A methionine on a loop of ribosome-binding factor A, the target, offers a flexible, greasy side chain in otherwise polar surroundings. The starting design, a three-helix minibinder of 76 residues, packs against it and reaches across neighbouring strands to the target's helices. Every structure and binding effect described here is computed rather than measured.

Target sequence: MANDIKLERAQSTILRELNLILQREFPDSEFVNSISVHEVRLTNDMSQAKVYYSSMDSEANLGDIEEELKEYAKEIRMLLASRVEMRSVPELKFEYDKSLENANKIEEILKEIK

Starting binder: HDERRRRILLKFLIHYYRLRERYGDPDDAFRLVASQARRVAKNRGMGEDDFRERRRLFREYVHRIERYFRRRRRRQ

Structure prediction before any mutation:
């Protein structure tokens, strides 16, 4: 009960701070500054975090994004460590969010509203 | 051209509702996705006034979809 609440709060905090970091701290990046983080899943000991992301840029190639994320990975984690109050900041594993299944649902709603 | 605008709106809404599941405040989720959309638009050469109008449309459709969901809840 209480551990689940702490875990959920940590995941929400990391999600918000990562989005701010990716958006603001890499103005020279080609792709990293235009991705958004949708979900953060922490292990129970908070040592590892899966970071599910996607890009609004339709011209961005997934491989190029992954390569740029690898290039910035250490700096992203360092910036996160400076922004969150955690004894140990998790290792970050970025995974592309393939679950855009909500797209079909949103399309159906847009047809009904119009 | 209307099809392109519709695709851009759809992409925004998908990202907004995905992110909103994690944010407690829908305004925070909207601002974040709108900021991401603004950066993409700027990188692709869109002017500030053009993006500001697009942002207004994003918010309008979010309100329409929220109304749609409220109406469905009452029927159930």
């Amino acid at each position: 009960m209480a551990n689940d609440i702490k875990l959920e709060r940590a995941q929400s905090t990391i999600l918000r701070e990562l989005n701010l970091i990716l958006q603001r701290e890499f103005p020279d990046s080609e792709f990293v500054n235009s991705i958004s983080v949708h979900e953060v899943r922490l292990t129970n000991d908070m040592s590892q975090a899966k970071v599910y992301y996607s890009s609004m840029d339709s011209e961005a190639n997934l491989g190029d994004i992954e390569e740029e994320l690898k290039e910035y990975a250490k700096e992203i984690r360092m910036l996160l460590a400076s922004r969150v109050e955690m004894r140990s900041v998790p290792e970050l594993k970025f995974e592309y969010d393939k679950s855009l299944e909500n797209a079909n649902k949103i399309e159906e709603i847009l047809k009904e509203i119009k | 051209h209307d099809e392109r605008r519709r695709r851009i709106l759809l992409k925004f809404l998908i990202h907004y509702y995905r992110l909103r599941e994690r944010y407690g405040d829908p305004d925070d989720a909207f601002r974040l996705v709108a900021s991401q959309a603004r950066r993409v638009a700027k990188n692709r050469g869109m002017g500030e006034d053009d993006f500001r109008e697009r942002r207004r449309l994003f918010r309008e459709y979010v309100h329409r979809i929220e109304r749609y969901f409220r109406r469905r809840r009452r029927r159930q």

Each mutant is made from, and compared with, the template: the best design so far. Mutations are always in the binder.

## Mutant 1: positions 14 and 23

The p.Ile14Val + p.Tyr23Leu variant is predicted to bind more strongly than the starting design. Both positions lie in helix 1. Ile14 packs on target Ala103, whereas the shorter valine also meets target Leu100 and Ile106. Leu23 keeps the tyrosine's contacts with target Leu15 and Arg16. Smaller aliphatic side chains may let the helix settle better, although neither mutation can be credited alone. Both enter the template.

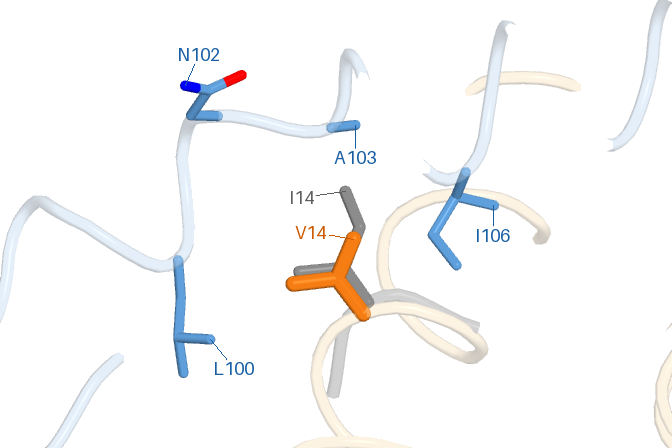
Close-up of p.Ile14Val, with the old side chain in gray, the new one in orange, and target Leu100, Asn102, Ala103 and Ile106 in blue. In every panel, a dashed line is a polar contact in that particular model; the text counts only contacts that most of the models share.

## Mutant 2: position 11

For the p.Lys11Glu variant, predicted binding strength shrinks sharply. Lys11, in helix 1, hydrogen-bonds to the backbone of target Ser55 and lies against target Met56 and Ser58. With glutamate, the binder cannot be placed reliably at all. A carboxylate cannot donate that hydrogen bond, and target Asp57 and Glu59 probably repel it. Lysine stays.

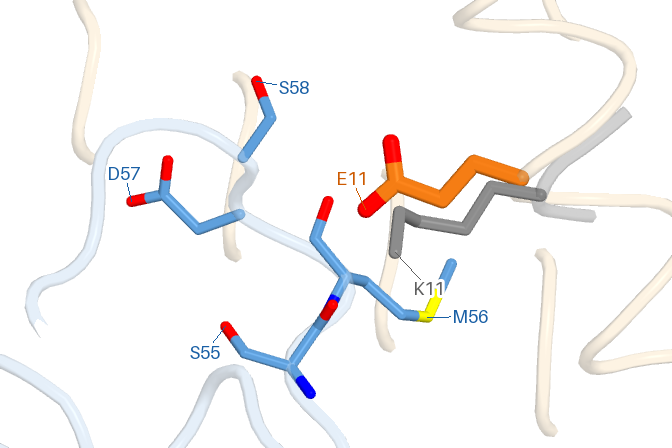
Close-up of p.Lys11Glu with target Ser55, Met56, Asp57 and Ser58.

## Mutant 3: position 28

With p.Asp28Asn, predicted affinity is essentially flat. Asp28, in helix 2, forms a salt bridge with target Arg16, which the neutral asparagine only grazes. The charge pair seems to be worth little, perhaps because water competes for both partners. The template is unchanged.

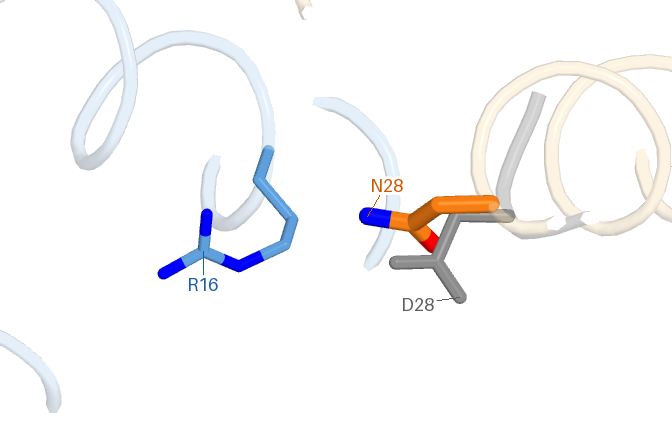
Close-up of p.Asp28Asn with target Arg16.

## Mutant 4: position 69

In the presence of p.Phe69Asp, modelled binding appears largely unaffected. Phe69, in helix 3, rests on target Ile109, while aspartate finds no lasting partner. Binder Ile65 and Tyr68 also cover Ile109 in the starting design, which may make the ring dispensable. The mutation is not adopted.

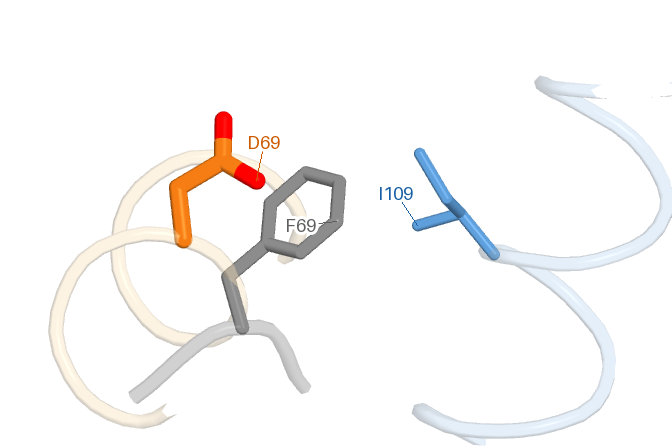
Close-up of p.Phe69Asp with target Ile109.

## Mutant 5: position 4

The p.Arg4Phe variant is expected to bind on par with the template. Arg4, near the start of helix 1, pairs with target Glu59, and phenylalanine makes no persistent contact in its place. This salt bridge, too, seems to contribute little. Arginine is retained.

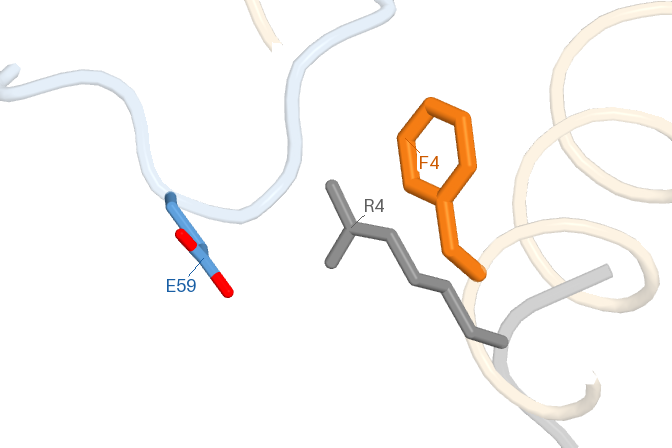
Close-up of p.Arg4Phe with target Glu59.

## Mutant 6: positions 40 and 69

For the p.Val40Ala + p.Phe69Tyr variant, the computed strength of binding falls. Val40, in helix 2, packs on target Ser34, Met56 and Asp57, and alanine no longer reaches Ser34. Tyr69 sits on target Ile109 just as phenylalanine does. Since position 69 tolerates even aspartate, thinner packing at position 40 is the likelier cause, but the pair is never separated. Neither mutation is kept.

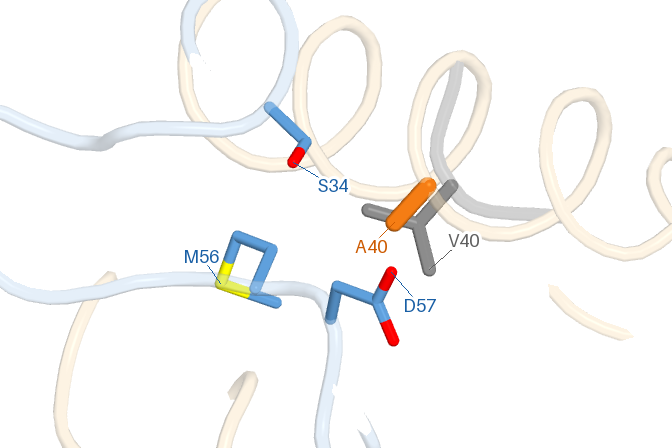
Close-up of p.Val40Ala with target Ser34, Met56 and Asp57.

## Mutant 7: position 6

Predicted affinity holds about level with p.Arg6Lys. Arg6, in helix 1, makes a salt bridge with target Glu107. Lysine preserves the positive charge but settles on no target residue, suggesting that this particular pairing is optional. The template stays as it is.

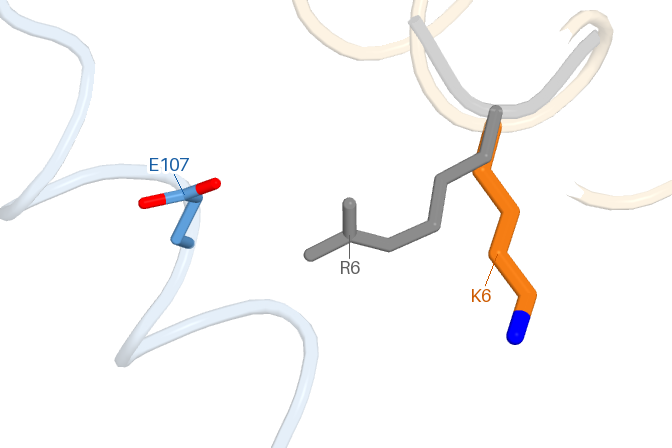
Close-up of p.Arg6Lys with target Glu107.

## Mutant 8: position 64

In the presence of p.Arg64Pro, predicted binding appears diminished. Arg64, in helix 3, only brushes target Ile113 and Lys114, whereas proline packs on Ile113. Farther away, binder His15 and Arg18 lose touch with target Leu100, and Arg18 loses its hydrogen bond to target Ser99. Proline generally strains helices, but the local contacts do not explain the decline. Arginine remains.

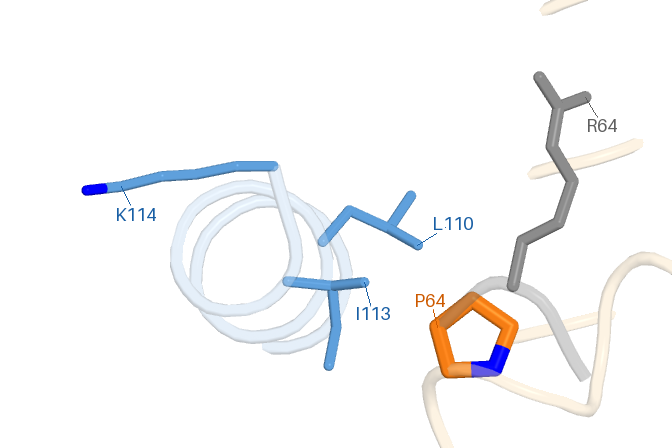
Close-up of p.Arg64Pro with target Leu110, Ile113 and Lys114.

## Mutant 9: position 22

The p.Arg22Leu variant is predicted to bind more weakly than the template. Arg22, in helix 1, packs on target Leu15 and Glu39, forms a salt bridge with Glu39, and shares a backbone hydrogen bond with target Ser12. Leucine keeps only the Leu15 contact. Nearby, binder Arg18 loses its links to target Asp97 and Ser99. This patch seems to need both arginine's greasy stem and its charged tip, so the mutation is dropped.

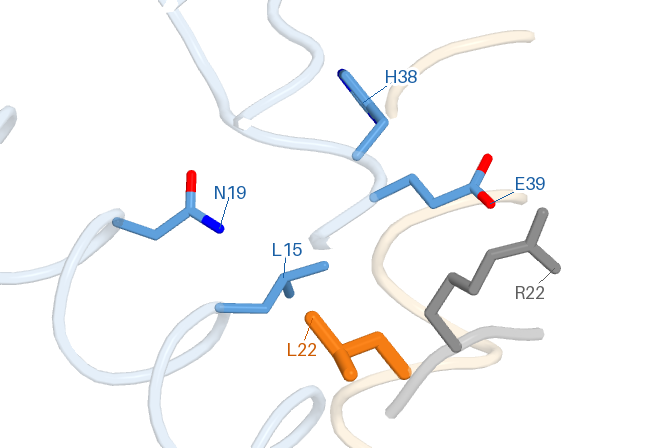
Close-up of p.Arg22Leu with target Leu15, Asn19, His38 and Glu39.

## Mutant 10: position 17

For the p.Tyr17Trp variant, predicted binding strength stays much the same. Tyr17, in helix 1, scarcely reaches target Ile106, while the larger indole packs on both Ile106 and Ile109. However, binder Leu10 loses contact with target Ile106 and Leu110, so the added bulk may simply trade one hydrophobic contact for another. Tyrosine is kept.

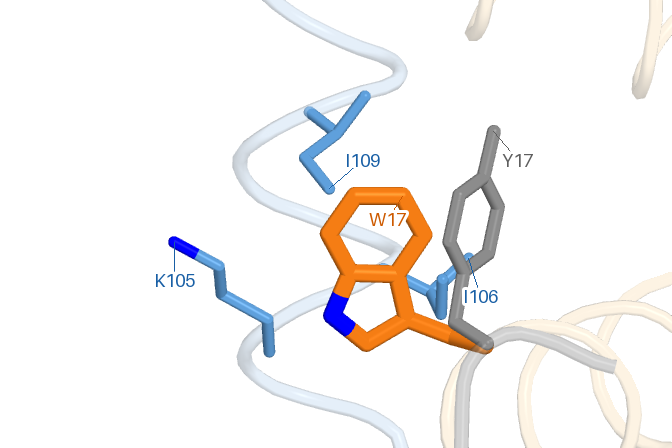
Close-up of p.Tyr17Trp with target Lys105, Ile106 and Ile109.

## Mutant 11: position 15

With p.His15Ala, predicted affinity goes up by a large margin. His15, in helix 1, presses on target Ser54, Met56 and Leu100. Alanine makes only glancing contact with target Ser36, His38 and Met56, and a few packing contacts elsewhere disappear too, so new contacts cannot explain the gain. The imidazole may be too bulky here, or too costly to strip of water. A side chain can touch several residues and still be a liability. Ala15 joins the template.

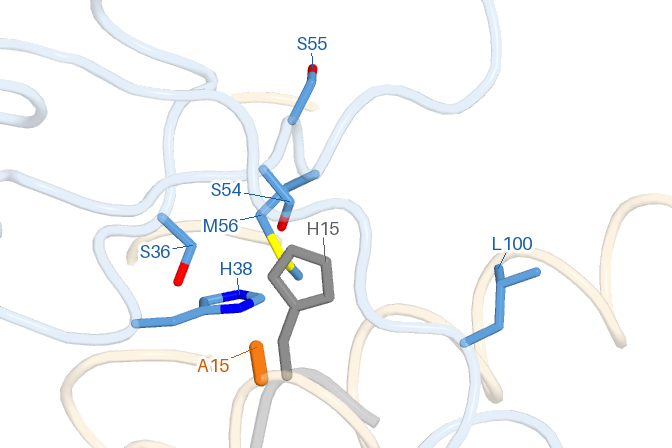
Close-up of p.His15Ala with target Ser36, His38, Ser54, Ser55, Met56 and Leu100.

## Mutant 12: position 19

In the presence of p.Leu19Ile, modelled binding appears enhanced. Leu19, one turn along helix 1 from the new alanine, packs on target Leu15. Isoleucine packs instead on Val37, in a target strand. Binder Lys11 also gains a hydrogen bond to target Ser54 while leaving Met56. The two isomers differ in where they branch, so a better fit of shape against the strand is a plausible reason. Ile19 is carried forward.

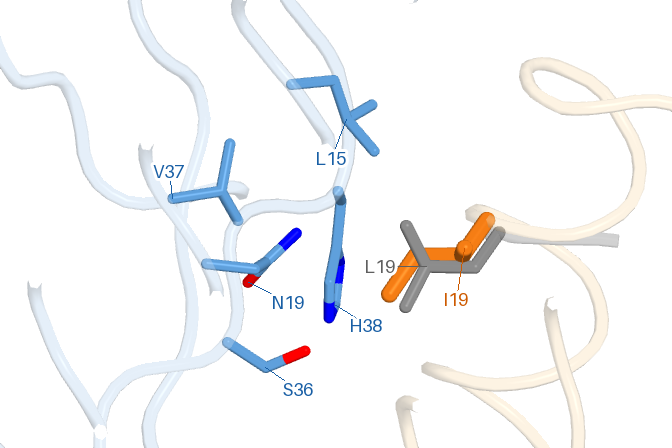
Close-up of p.Leu19Ile with target Leu15, Asn19, Ser36, Val37 and His38.

## Mutant 13: position 43

The p.Asn43Leu variant is expected to show weaker binding than the template. Asn43, in helix 2, lies against target Glu30 and hydrogen-bonds to target Asn33. Leucine cannot make that bond and merely skims target Glu30 and Asp57. This polar, acidic surface probably offers a hydrocarbon little in return for the lost amide. Asparagine stays.

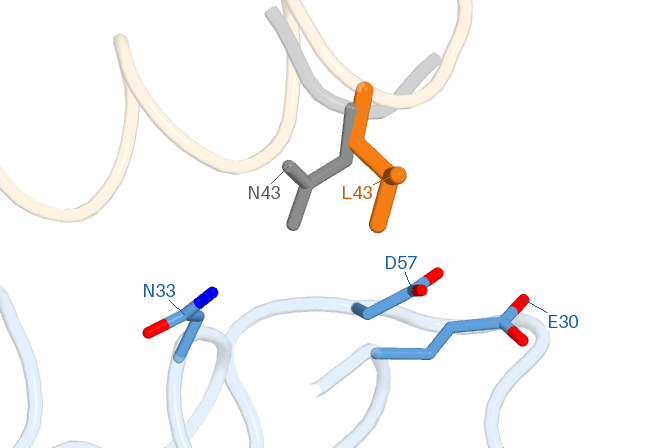
Close-up of p.Asn43Leu with target Glu30, Asn33 and Asp57.

## Mutant 14: positions 11 and 39

For the p.Lys11Arg + p.Arg39Asn variant, the predicted strength of binding persists. Arg11 keeps the lysine's hydrogen bond to the backbone of target Ser55 and its packing on Ser58, but exchanges the bond to Ser54 for contact with Met56. In helix 2, Asn39 packs on target Asn33 as arginine does and adds hydrogen bonds to the backbone of target Gln23 and Asn33, while binder Ser35 loses its bonds to Gln23. The result fits a preference for a positive hydrogen-bond donor at position 11, though the two mutations could offset each other. Neither is adopted.

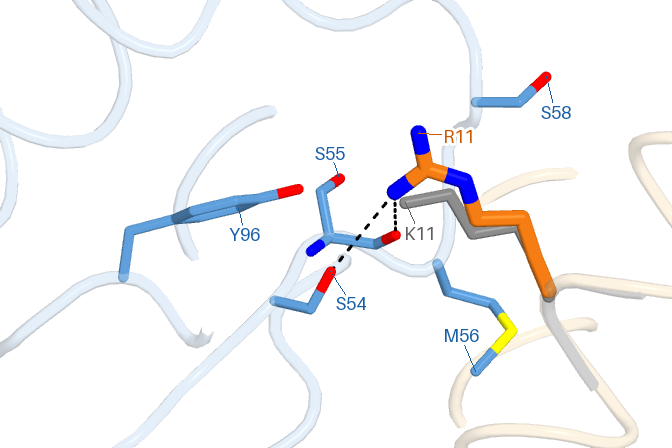
Close-up of p.Lys11Arg with target Ser54, Ser55, Met56, Ser58 and Tyr96.

## Mutant 15: position 64

Predicted affinity goes down with p.Arg64Ile. In the current template, Arg64 packs on target Ile113, and isoleucine does the same. Elsewhere, binder Arg7 loses its salt bridge to target Glu59, Lys11 its bond to target Ser54, and Leu13 its contact with target Leu110. A hydrophobic neighbour apparently does not guarantee that a hydrophobic replacement helps. The template keeps arginine.

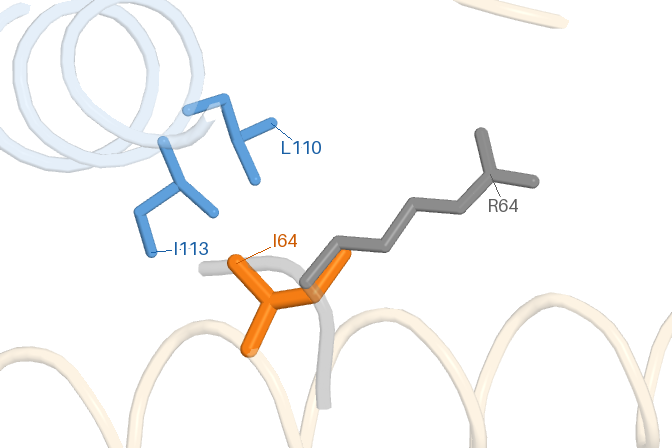
Close-up of p.Arg64Ile with target Leu110 and Ile113.

## Mutant 16: position 64

In the presence of p.Arg64Met, computed binding appears reduced. Methionine packs on target Ile113 as arginine does, yet the same distant links from binder Arg7 and Lys11 vanish, and Ile19 leaves target Val37. Methionine suits helices well, so helix strain cannot account for all three replacements here. Each removes a positive charge, which may matter to the binder's fold or placement, although the contacts do not show how. The mutation is not kept.

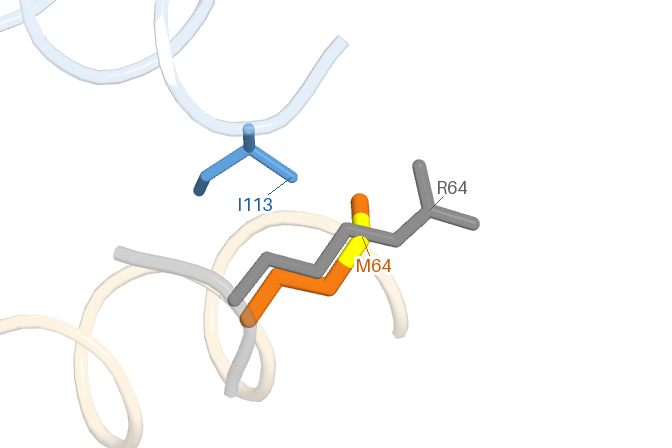
Close-up of p.Arg64Met with target Ile113.

## What the target asks of a binder

The best design is mutant 12, which carries p.Ile14Val + p.His15Ala + p.Leu19Ile + p.Tyr23Leu. It is predicted to bind far more strongly than the starting design, with a confidently modelled interface.

Final binder: HDERRRRILLKFLVAYYRIRERLGDPDDAFRLVASQARRVAKNRGMGEDDFRERRRLFREYVHRIERYFRRRRRRQ

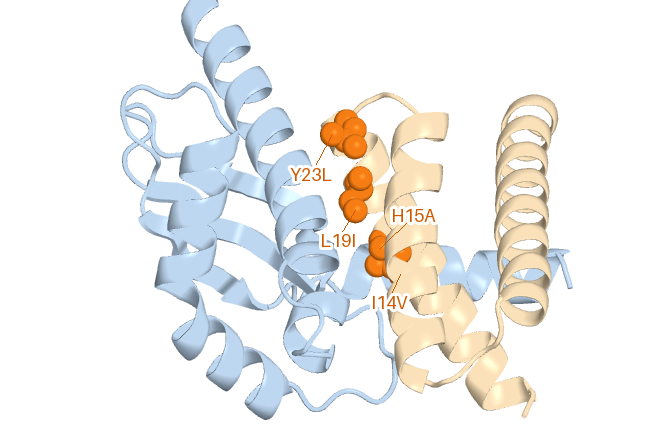
The whole final complex, with the target in pale blue, the binder in pale orange, and the side chains that differ from the start as orange spheres.

The predictions favor compact, nonpolar side chains along the binder's first helix: alanine at 15 above all, isoleucine at 19 against target Val37, and valine at 14 with leucine at 23, known only as a pair. Binder Val33 and Val40 cover target Met56, and position 40 is probably best left no smaller than valine. Binder Leu9, Leu10, Leu13, Tyr61, Ile65 and Tyr68 cover the hydrophobic stripe of target Ile106, Ile109, Leu110 and Ile113, although their individual importance is untested.

Around that packing, the predictions favor a few specific polar residues in the binder: a positive donor at 11 for the backbone of target Ser55, arginine at 22 for target Leu15 and Glu39, asparagine at 43 for target Asn33, and arginine at 64 beside target Ile113. The salt bridges from binder positions 4, 6 and 28 and the ring at 69 appear individually dispensable, and a larger ring at 17 brings no predicted gain.

The choices the predictions disfavor are a negative charge at binder position 11, histidine at 15, and nonpolar replacements at 22, 43 or 64.